Nanobody designs against an Oscillospiraceae large polyvalent protein-associated domain

The target is the large polyvalent protein-associated domain-containing protein from Oscillospiraceae bacterium, possibly a single domain of it.

Target sequence: MTFPKILDGARVLYYTQQDYYGTVRYTTGEIAEYIRYLVICKYEKDAQYYLFGCNAEYEVVSDFPSVSVEQCMLIAENSYERDVSWIAMN

Starting nanobody, numbered sequentially along the chain: QVQLAETGGGLVQPGGARTLSCAASESISSFNIVGWYRQAPGKPRELVAEIFRNGAILYGDSLKGRFTISRDNAANTVNLQMNNLAPEDTALYYCNARLFDGGERREYWGQGTQVTVSS

The predicted pose of the binder on its target:
């Protein structure tokens, strides 16, 4: 399987294998989305990096702006219950 | 509602040292990330240092090893020890905390404490 090179208009720098990293919930507490991938992205004209959470259909369902790839990776490691293993996009 | 309060700012001579402290209205250990940013006049806000829940520390690129961040769970504070201060360190220093709550991101900022290094 080939992970998308562009996600939500941003260039993909790093992605993970599919797993259950977390959920997005409605205010009622019901699960709205499962976060199945973590992705580090950069928009061409934005100085910031983004840590995206994606569902199984590669739709961005959460984001976390960041100052660097290193910060993205540390945020991911400290915000989800699964081990995070990064795959560099070449 | 999380409140963050910075203390320790003020006027300092070049080469001097100063410790900033950030007190939180909730337990510091409950946040995924706690740390310090700064903003000098006419410049964008930049990362100074932050501590992650697992104890990892990230420093901003411009600090050259002069600053040390620590977390004091007993005092419920996040402290920034600044050494060998120079006029380029003059800025408004902000405490920042981030929390994941059910997949949602929440971010909190203090009002800032001014550090001024005389020329």
């Amino acid at each position: 399987m080939t992970f998308p090179k562009i996600l939500d208009g941003a260039r993909v720098l790093y992605y993970t294998q599919q797993d259950y990293y977390g959920t997005v919930r409605y205010t009622t507490g019901e699960i709205a989305e499962y976060i199945r991938y973590l992705v580090i992205c950069k928009y061409e004209k934005d100085a910031q990096y983004y840590l995206f959470g994606c569902n199984a259909e590669y739709e961005v369902v959460s984001d976390f702006p960041s100052v660097s790839v290193e910060q993205c990776m540390l945020i991911a490691e400290n915000s989800y219950e699964r081990d995070v293993s990064w795959i560099a996009m070449n | 509602q999380v409140q963050l309060a910075e203390t320790g700012g003020g006027l300092v001579q070049p080469g001097g040292a100063r410790t900033l402290s950030c007190a939180a209205s909730e337990s510091i250990s409950s946040f995924n990330i706690v740390g310090w940013y700064r903003q000098a006049p006419g410049k964008p806000r930049e990362l100074v240092a932050e501590i992650f829940r697992n104890g990892a520390i990230l420093y901003g690129d411009s600090l050259k090893g002069r600053f040390t961040i620590s977390r004091d769970n007993a005092a419920n504070t996040v402290n920034l020890q600044m050494n060998n201060l120079a006029p380029e360190d003059t800025a408004l220093y902000y405490c920042n905390a981030r929390l994941f709550d059910g997949g949602e991101r929440r971010e909190y900022w203090g009002q800032g404490t001014q550090v001024t290094v005389s020329s």

All structures and effects on binding here are computed predictions, not measurements.

1. N32→Y/L58→P/R98→Y is expected to be a weaker binder than its parent, the starting nanobody. In the parent, N32 in CDR1 hydrogen-bonds to the backbone of target N78, L58 in CDR2 lies against target E70, Q71 and L74, and R98 in CDR3 meets target F64 and the P65 backbone. The candidate has no reliable pose. Proline may distort the strand it sits in, but no replacement can be blamed individually.

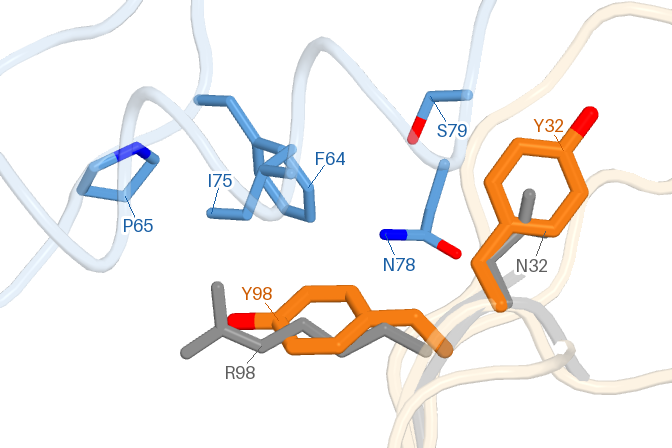
N32→Y and R98→Y overlaid on the parent's pose, with old side chains gray, new ones orange and target F64, P65, I75, N78 and S79 blue. In every panel, a dashed line is a polar contact in that particular model; the text follows the consensus of the predictions, so the two can differ.

2. I33→L/F52→E/F100→M gives a poorer predicted binder. The parent's I33 (CDR1) rests on target I75, F52 (CDR2) covers target L74, I75 and N78, and F100 (CDR3) contacts target F64, S79 and Y80. The placement becomes uncertain. Putting a charged glutamate against the greasy face of the target helix is a plausible cause, though it is not isolated here.

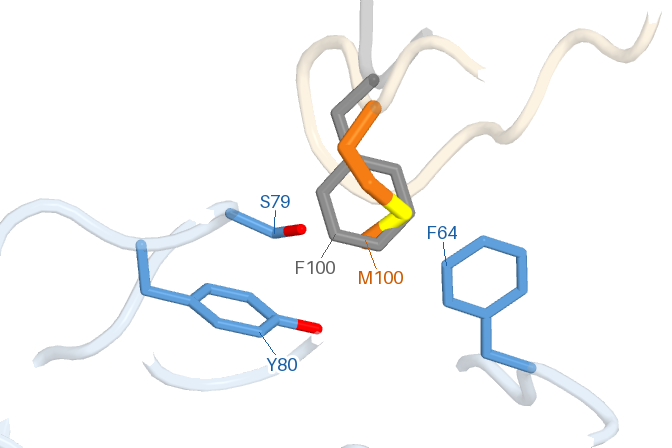
F100→M overlaid on the parent's pose near target F64, S79 and Y80.

3. With F52→T/N54→L/L58→S, the nanobody is expected to be a weaker binder. All these replacements fall in CDR2, where the parent's N54 leans on target N78 and hydrogen-bonds to it through its own backbone. No clear pose emerges, perhaps because threonine and serine are too small and polar to cover target L74 as F52 and L58 do.

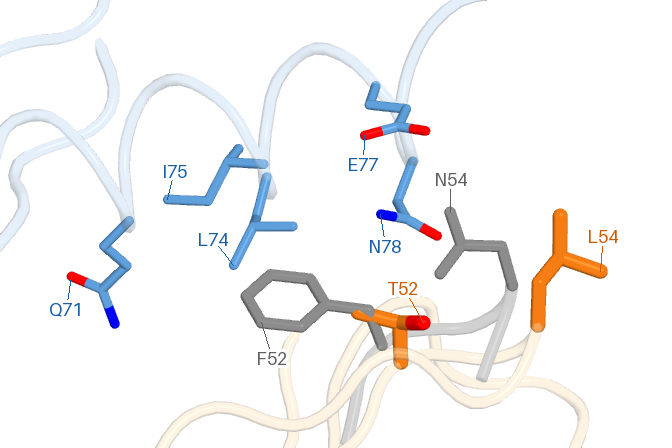
F52→T and N54→L overlaid on the parent's pose beside target L74, I75 and N78.

4. F52→L/N54→A/F100→N is a poorer predicted binder. Each of the original side chains touches target N78 or its neighbor S79, and the candidate cannot be docked with confidence. Removing both aromatic rings and shortening residue 54 probably leaves less surface to cover that end of the helix.

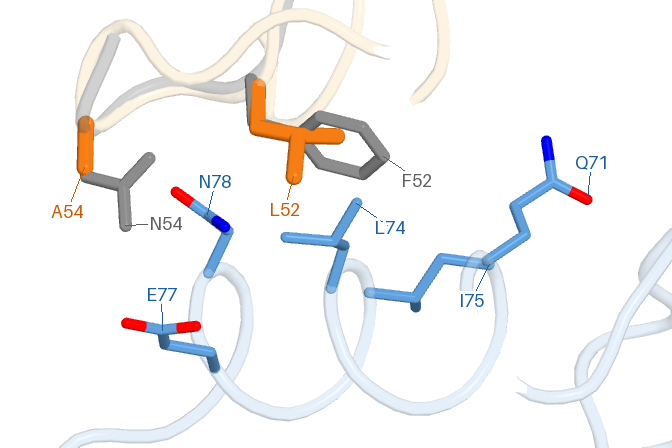
F52→L and N54→A overlaid on the parent's pose near target L74, I75 and N78.

5. F52→M alone is expected to make a weaker binder. Methionine is hydrophobic too, yet the pose becomes unreliable. This suggests that target L74, I75 and N78 favor a flat, rigid ring over a flexible chain.

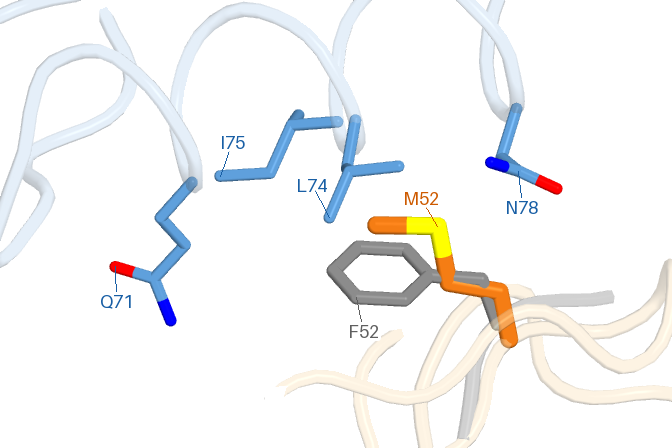
F52→M overlaid on the parent's pose against target Q71, L74, I75 and N78.

6. V34→L/F100→L/R105→F is a better predicted binder and becomes the parent. In CDR3, R105 gives up a salt bridge with target D63 and contact with P65, while the new F105 settles against target F64, I75 and S79. L100 keeps target S79 and Y80 but leaves F64, and the nanobody's E50 now presses against target Q71. Residue 34 in CDR1 makes no lasting contact before or after. Burying a ring among hydrophobic residues may outweigh the lost charge pair, but the replacements share the credit.

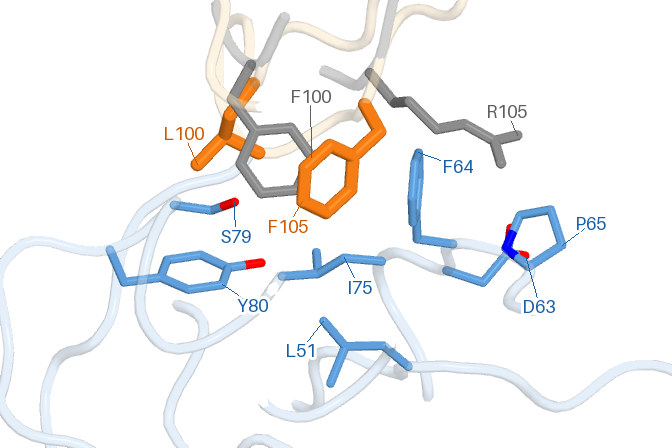
R105→F and F100→L among target D63, F64, P65, I75, S79 and Y80.

7. F52→Y/R98→E/F105→A is expected to be a far weaker binder. The parent's F52 sits on the target helix, while R98 and F105 both touch target F64. The candidate has no dependable pose. Alanine removes the ring at 105, and glutamate brings a negative charge near a hydrophobic patch and target D63. Either could be costly, but this combination does not separate the replacements.

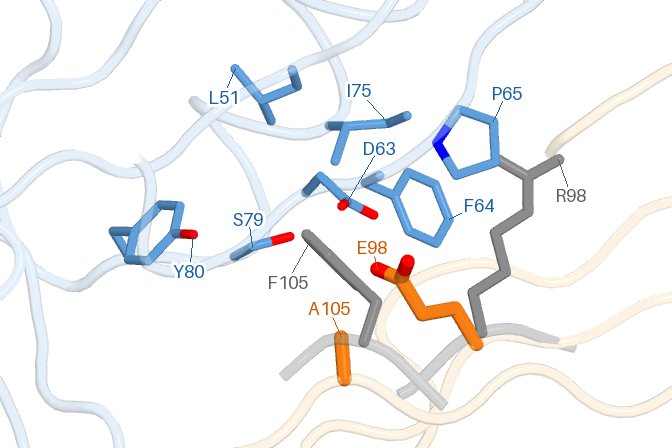
F105→A and R98→E overlaid on the parent's pose around target D63, F64, I75 and S79.

8. L58→R yields a much poorer predicted binder. The parent's L58 lies against target E70 and Q71. Arginine might seem a natural partner for E70, but no convincing pose forms. The position appears to suit a compact nonpolar side chain better than a long charged one.

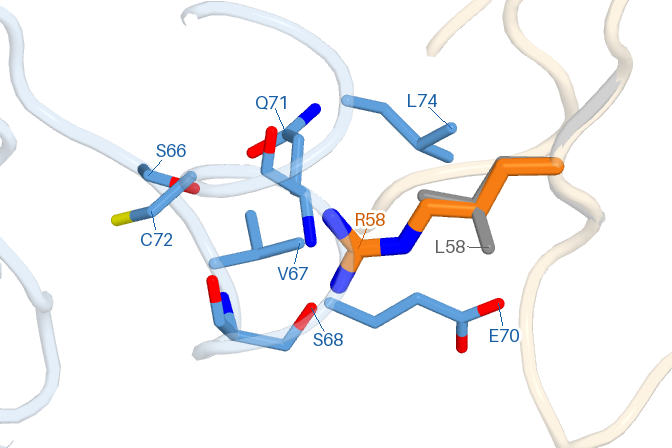
L58→R overlaid on the parent's pose near target V67, E70, Q71 and L74.

9. After F52→S, the nanobody is expected to be a far weaker binder. Its placement is uncertain, probably because a small polar serine cannot replace the ring spanning target L74, I75 and N78.

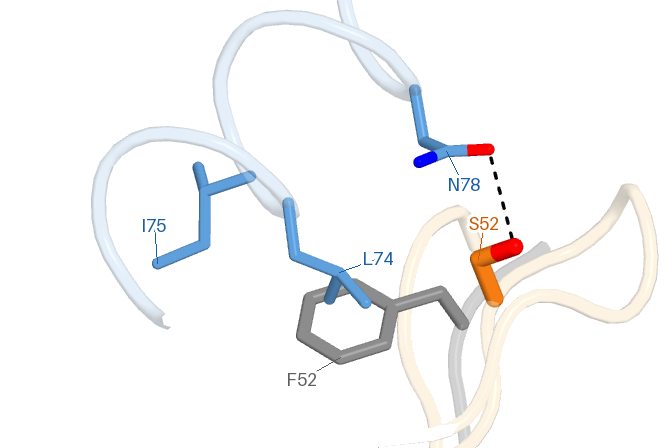
F52→S beside target L74, I75 and N78.

10. F52→Y is a better predicted binder and is carried forward. Tyrosine keeps the ring on target L74, I75 and N78. Elsewhere, the nanobody's G102 backbone takes over from G103 in hydrogen-bonding to target T23, and E50 loses its close packing with target Q71. The added hydroxyl has no evident partner, so the contacts do not explain the gain. The result does point to the replacements at 98 and 105 as the trouble in candidate 7.

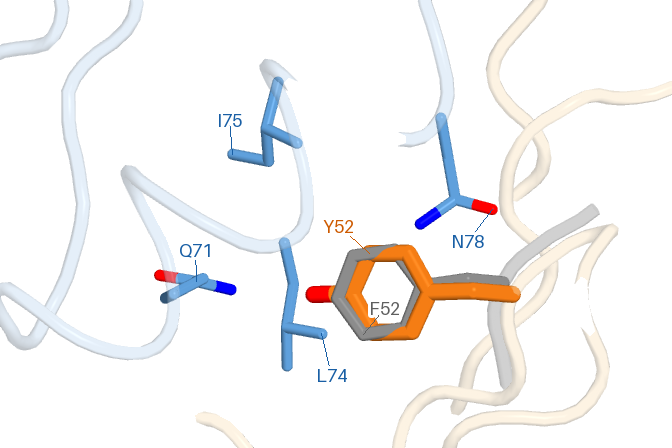
F52→Y against target Q71, L74, I75 and N78.

11. N54→I makes a much poorer predicted binder. The parent's N54 nestles against target N78 and bonds to it through the CDR2 backbone, whereas the candidate finds no trustworthy pose. Asparagine tolerates turn geometries that β-branched isoleucine resists, so the loop may lose the shape that bond requires.

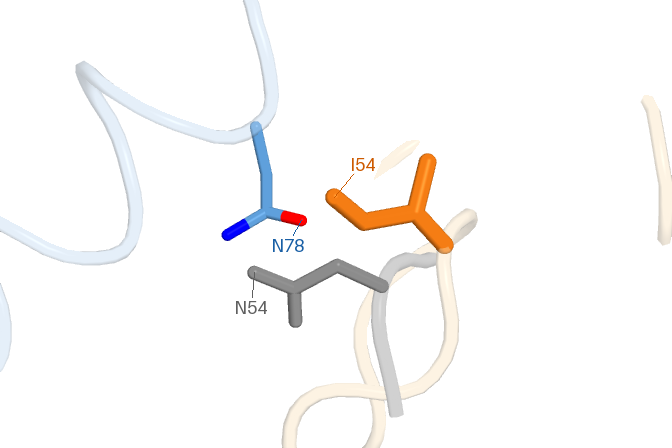
N54→I next to target N78.

12. I33→V/E104→R is expected to be a stronger binder and becomes the parent. The shorter V33 only grazes target I75. In CDR3, E104 scarcely reaches target T23, but R104 hydrogen-bonds to the backbone of target R25. The nanobody's G102 also moves from target T23 to a backbone-to-backbone bond with R25. Better anchoring on this strand is a likely explanation, although neither replacement is tried alone.

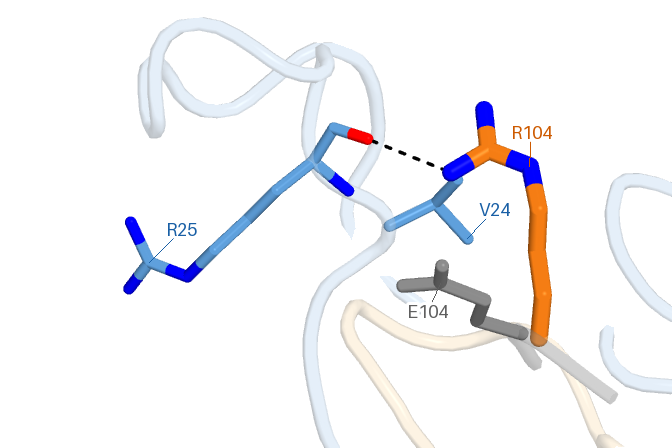
E104→R near target V24 and R25, with the parent overlaid on the candidate's pose.

13. L100→M leaves predicted binding about the same, and leucine stays. Methionine keeps the contact with target Y80 and lets go of S79. Either nonpolar side chain seems adequate in this parent, which makes methionine a less likely culprit in candidate 2.

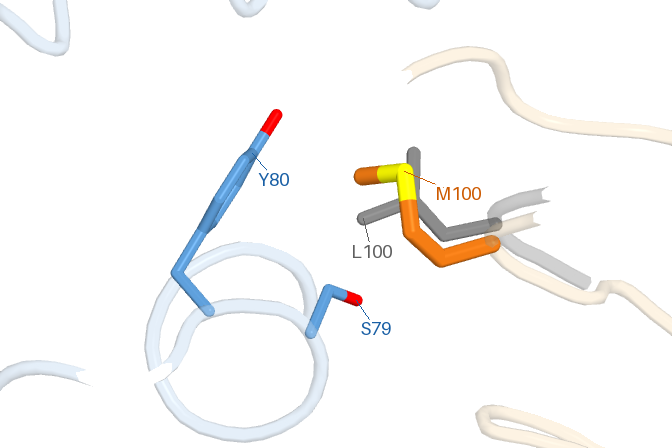
L100→M beside target S79 and Y80.

14. G102→S is neither a better nor a poorer predicted binder, so glycine is retained. Both residues pair their backbone with that of target R25. Because this bond needs no side chain, a small addition appears to be tolerated.

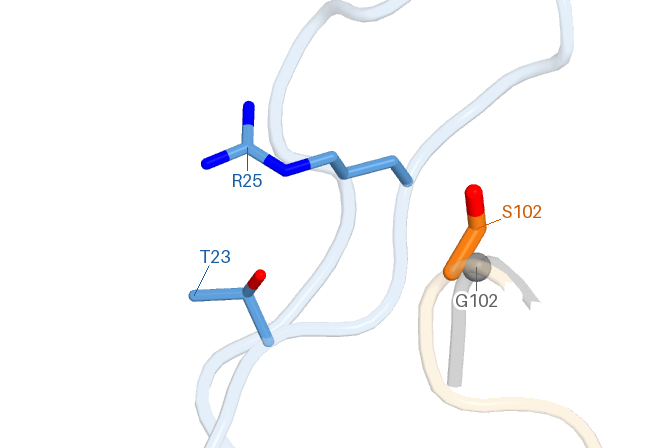
G102→S alongside target T23 and R25.

15. F105→I is expected to be a far weaker binder. In the current parent, F105 fills a pocket lined by target L51, F64, I75, S79 and Y80, of which isoleucine reaches only F64. Hydrophobicity alone seems insufficient without the length and breadth of the ring, which also fits the result with alanine in candidate 7.

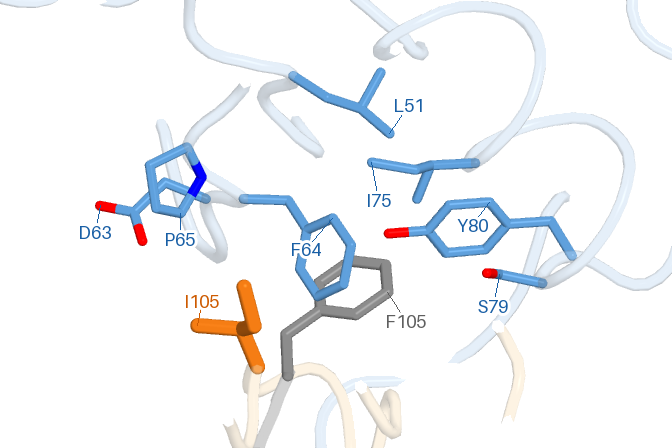
F105→I among target L51, F64, I75, S79 and Y80.

16. Y52→L/E107→D is a much poorer predicted binder. L52 still touches target L74 and N78 but misses I75, and the hydrogen bonds from the nanobody's N32, R53 and N54 to target N78 all disappear. In CDR3, D107 loses the glancing contact E107 has with target F64. New packing of V33 on target I75 and L47 on target V67 does not compensate. The ring at 52 may hold the neighboring loops in place, though a contribution from D107 cannot be excluded.

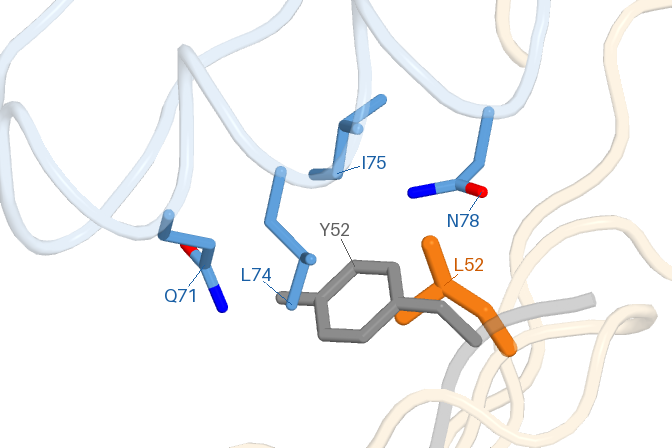
Y52→L against target Q71, L74, I75 and N78.

17. With R98→L, the nanobody is expected to be a stronger binder, and the replacement is kept. Arginine contacts target F64, while leucine contacts both F64 and I75. The nanobody's E107 also closes in on target F64. An uncharged aliphatic side chain probably suits this hydrophobic patch better than a charged one.

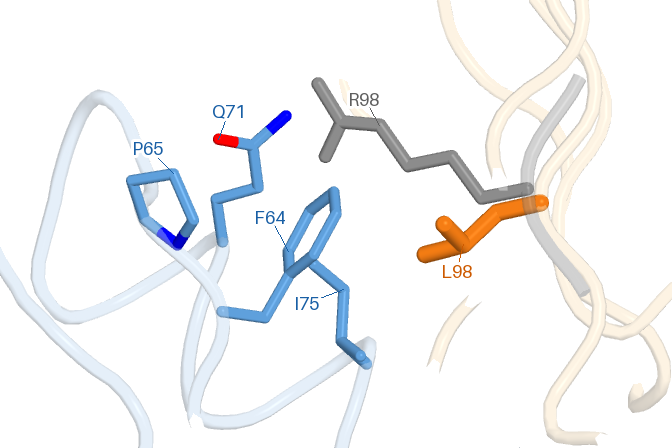
R98→L near target F64, P65, Q71 and I75.

18. L98→V is about as good a predicted binder as the parent, which remains unchanged. Valine stays on target F64 but falls short of I75. The benefit in candidate 17 may therefore come more from exchanging arginine for a compact nonpolar residue than from reaching I75.

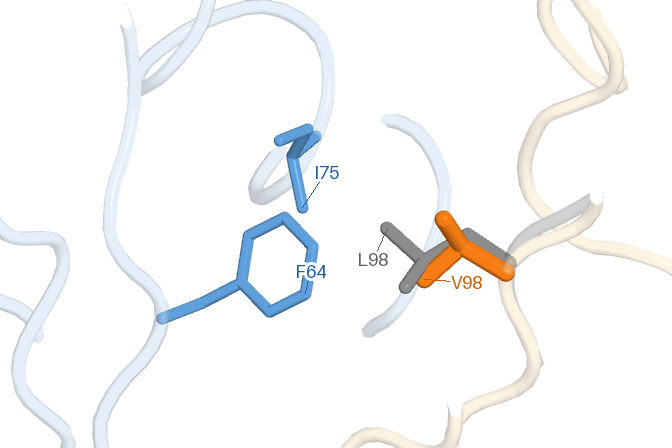
L98→V beside target F64 and I75.

The best design overall is candidate 17, which carries I33→V/V34→L/F52→Y/R98→L/F100→L/E104→R/R105→F. It has a confidently modelled interface and is expected to be a far stronger binder than the starting nanobody.

Final sequence: QVQLAETGGGLVQPGGARTLSCAASESISSFNVLGWYRQAPGKPRELVAEIYRNGAILYGDSLKGRFTISRDNAANTVNLQMNNLAPEDTALYYCNALLLDGGRFREYWGQGTQVTVSS

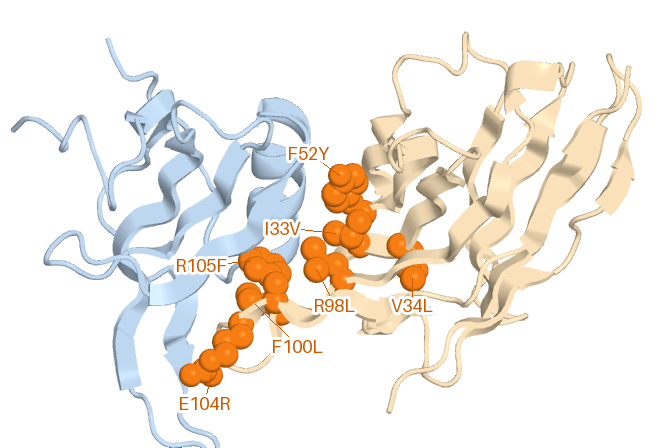
The final complex, with the target pale blue, the nanobody pale orange and the side chains that differ from the start as orange spheres.

The predictions favor a binder that covers the target's hydrophobic surface with rings at positions 52 and 105. Tyrosine does best at 52, across target L74, I75 and N78, and phenylalanine at 105, in the pocket around target F64, I75 and Y80. Nearby, position 98 suits leucine or valine against target F64, and position 100 suits leucine or methionine against target Y80. Leucine remains the choice at 58, over target E70, Q71 and L74.

Hydrogen bonds surround this core. The nanobody's N32, R53 backbone and N54 hold target N78, while Y37 and E50 hold target Q71. The backbone at 102 and 103, together with R104, engages the target strand from T23 to R25, with glycine or serine acceptable at 102.

The predictions disfavor non-aromatic residues at 52, smaller aliphatic residues at 105, isoleucine at 54 and arginine at 58. Charge at 98 is also best avoided, and the salt bridge to target D63 appears dispensable.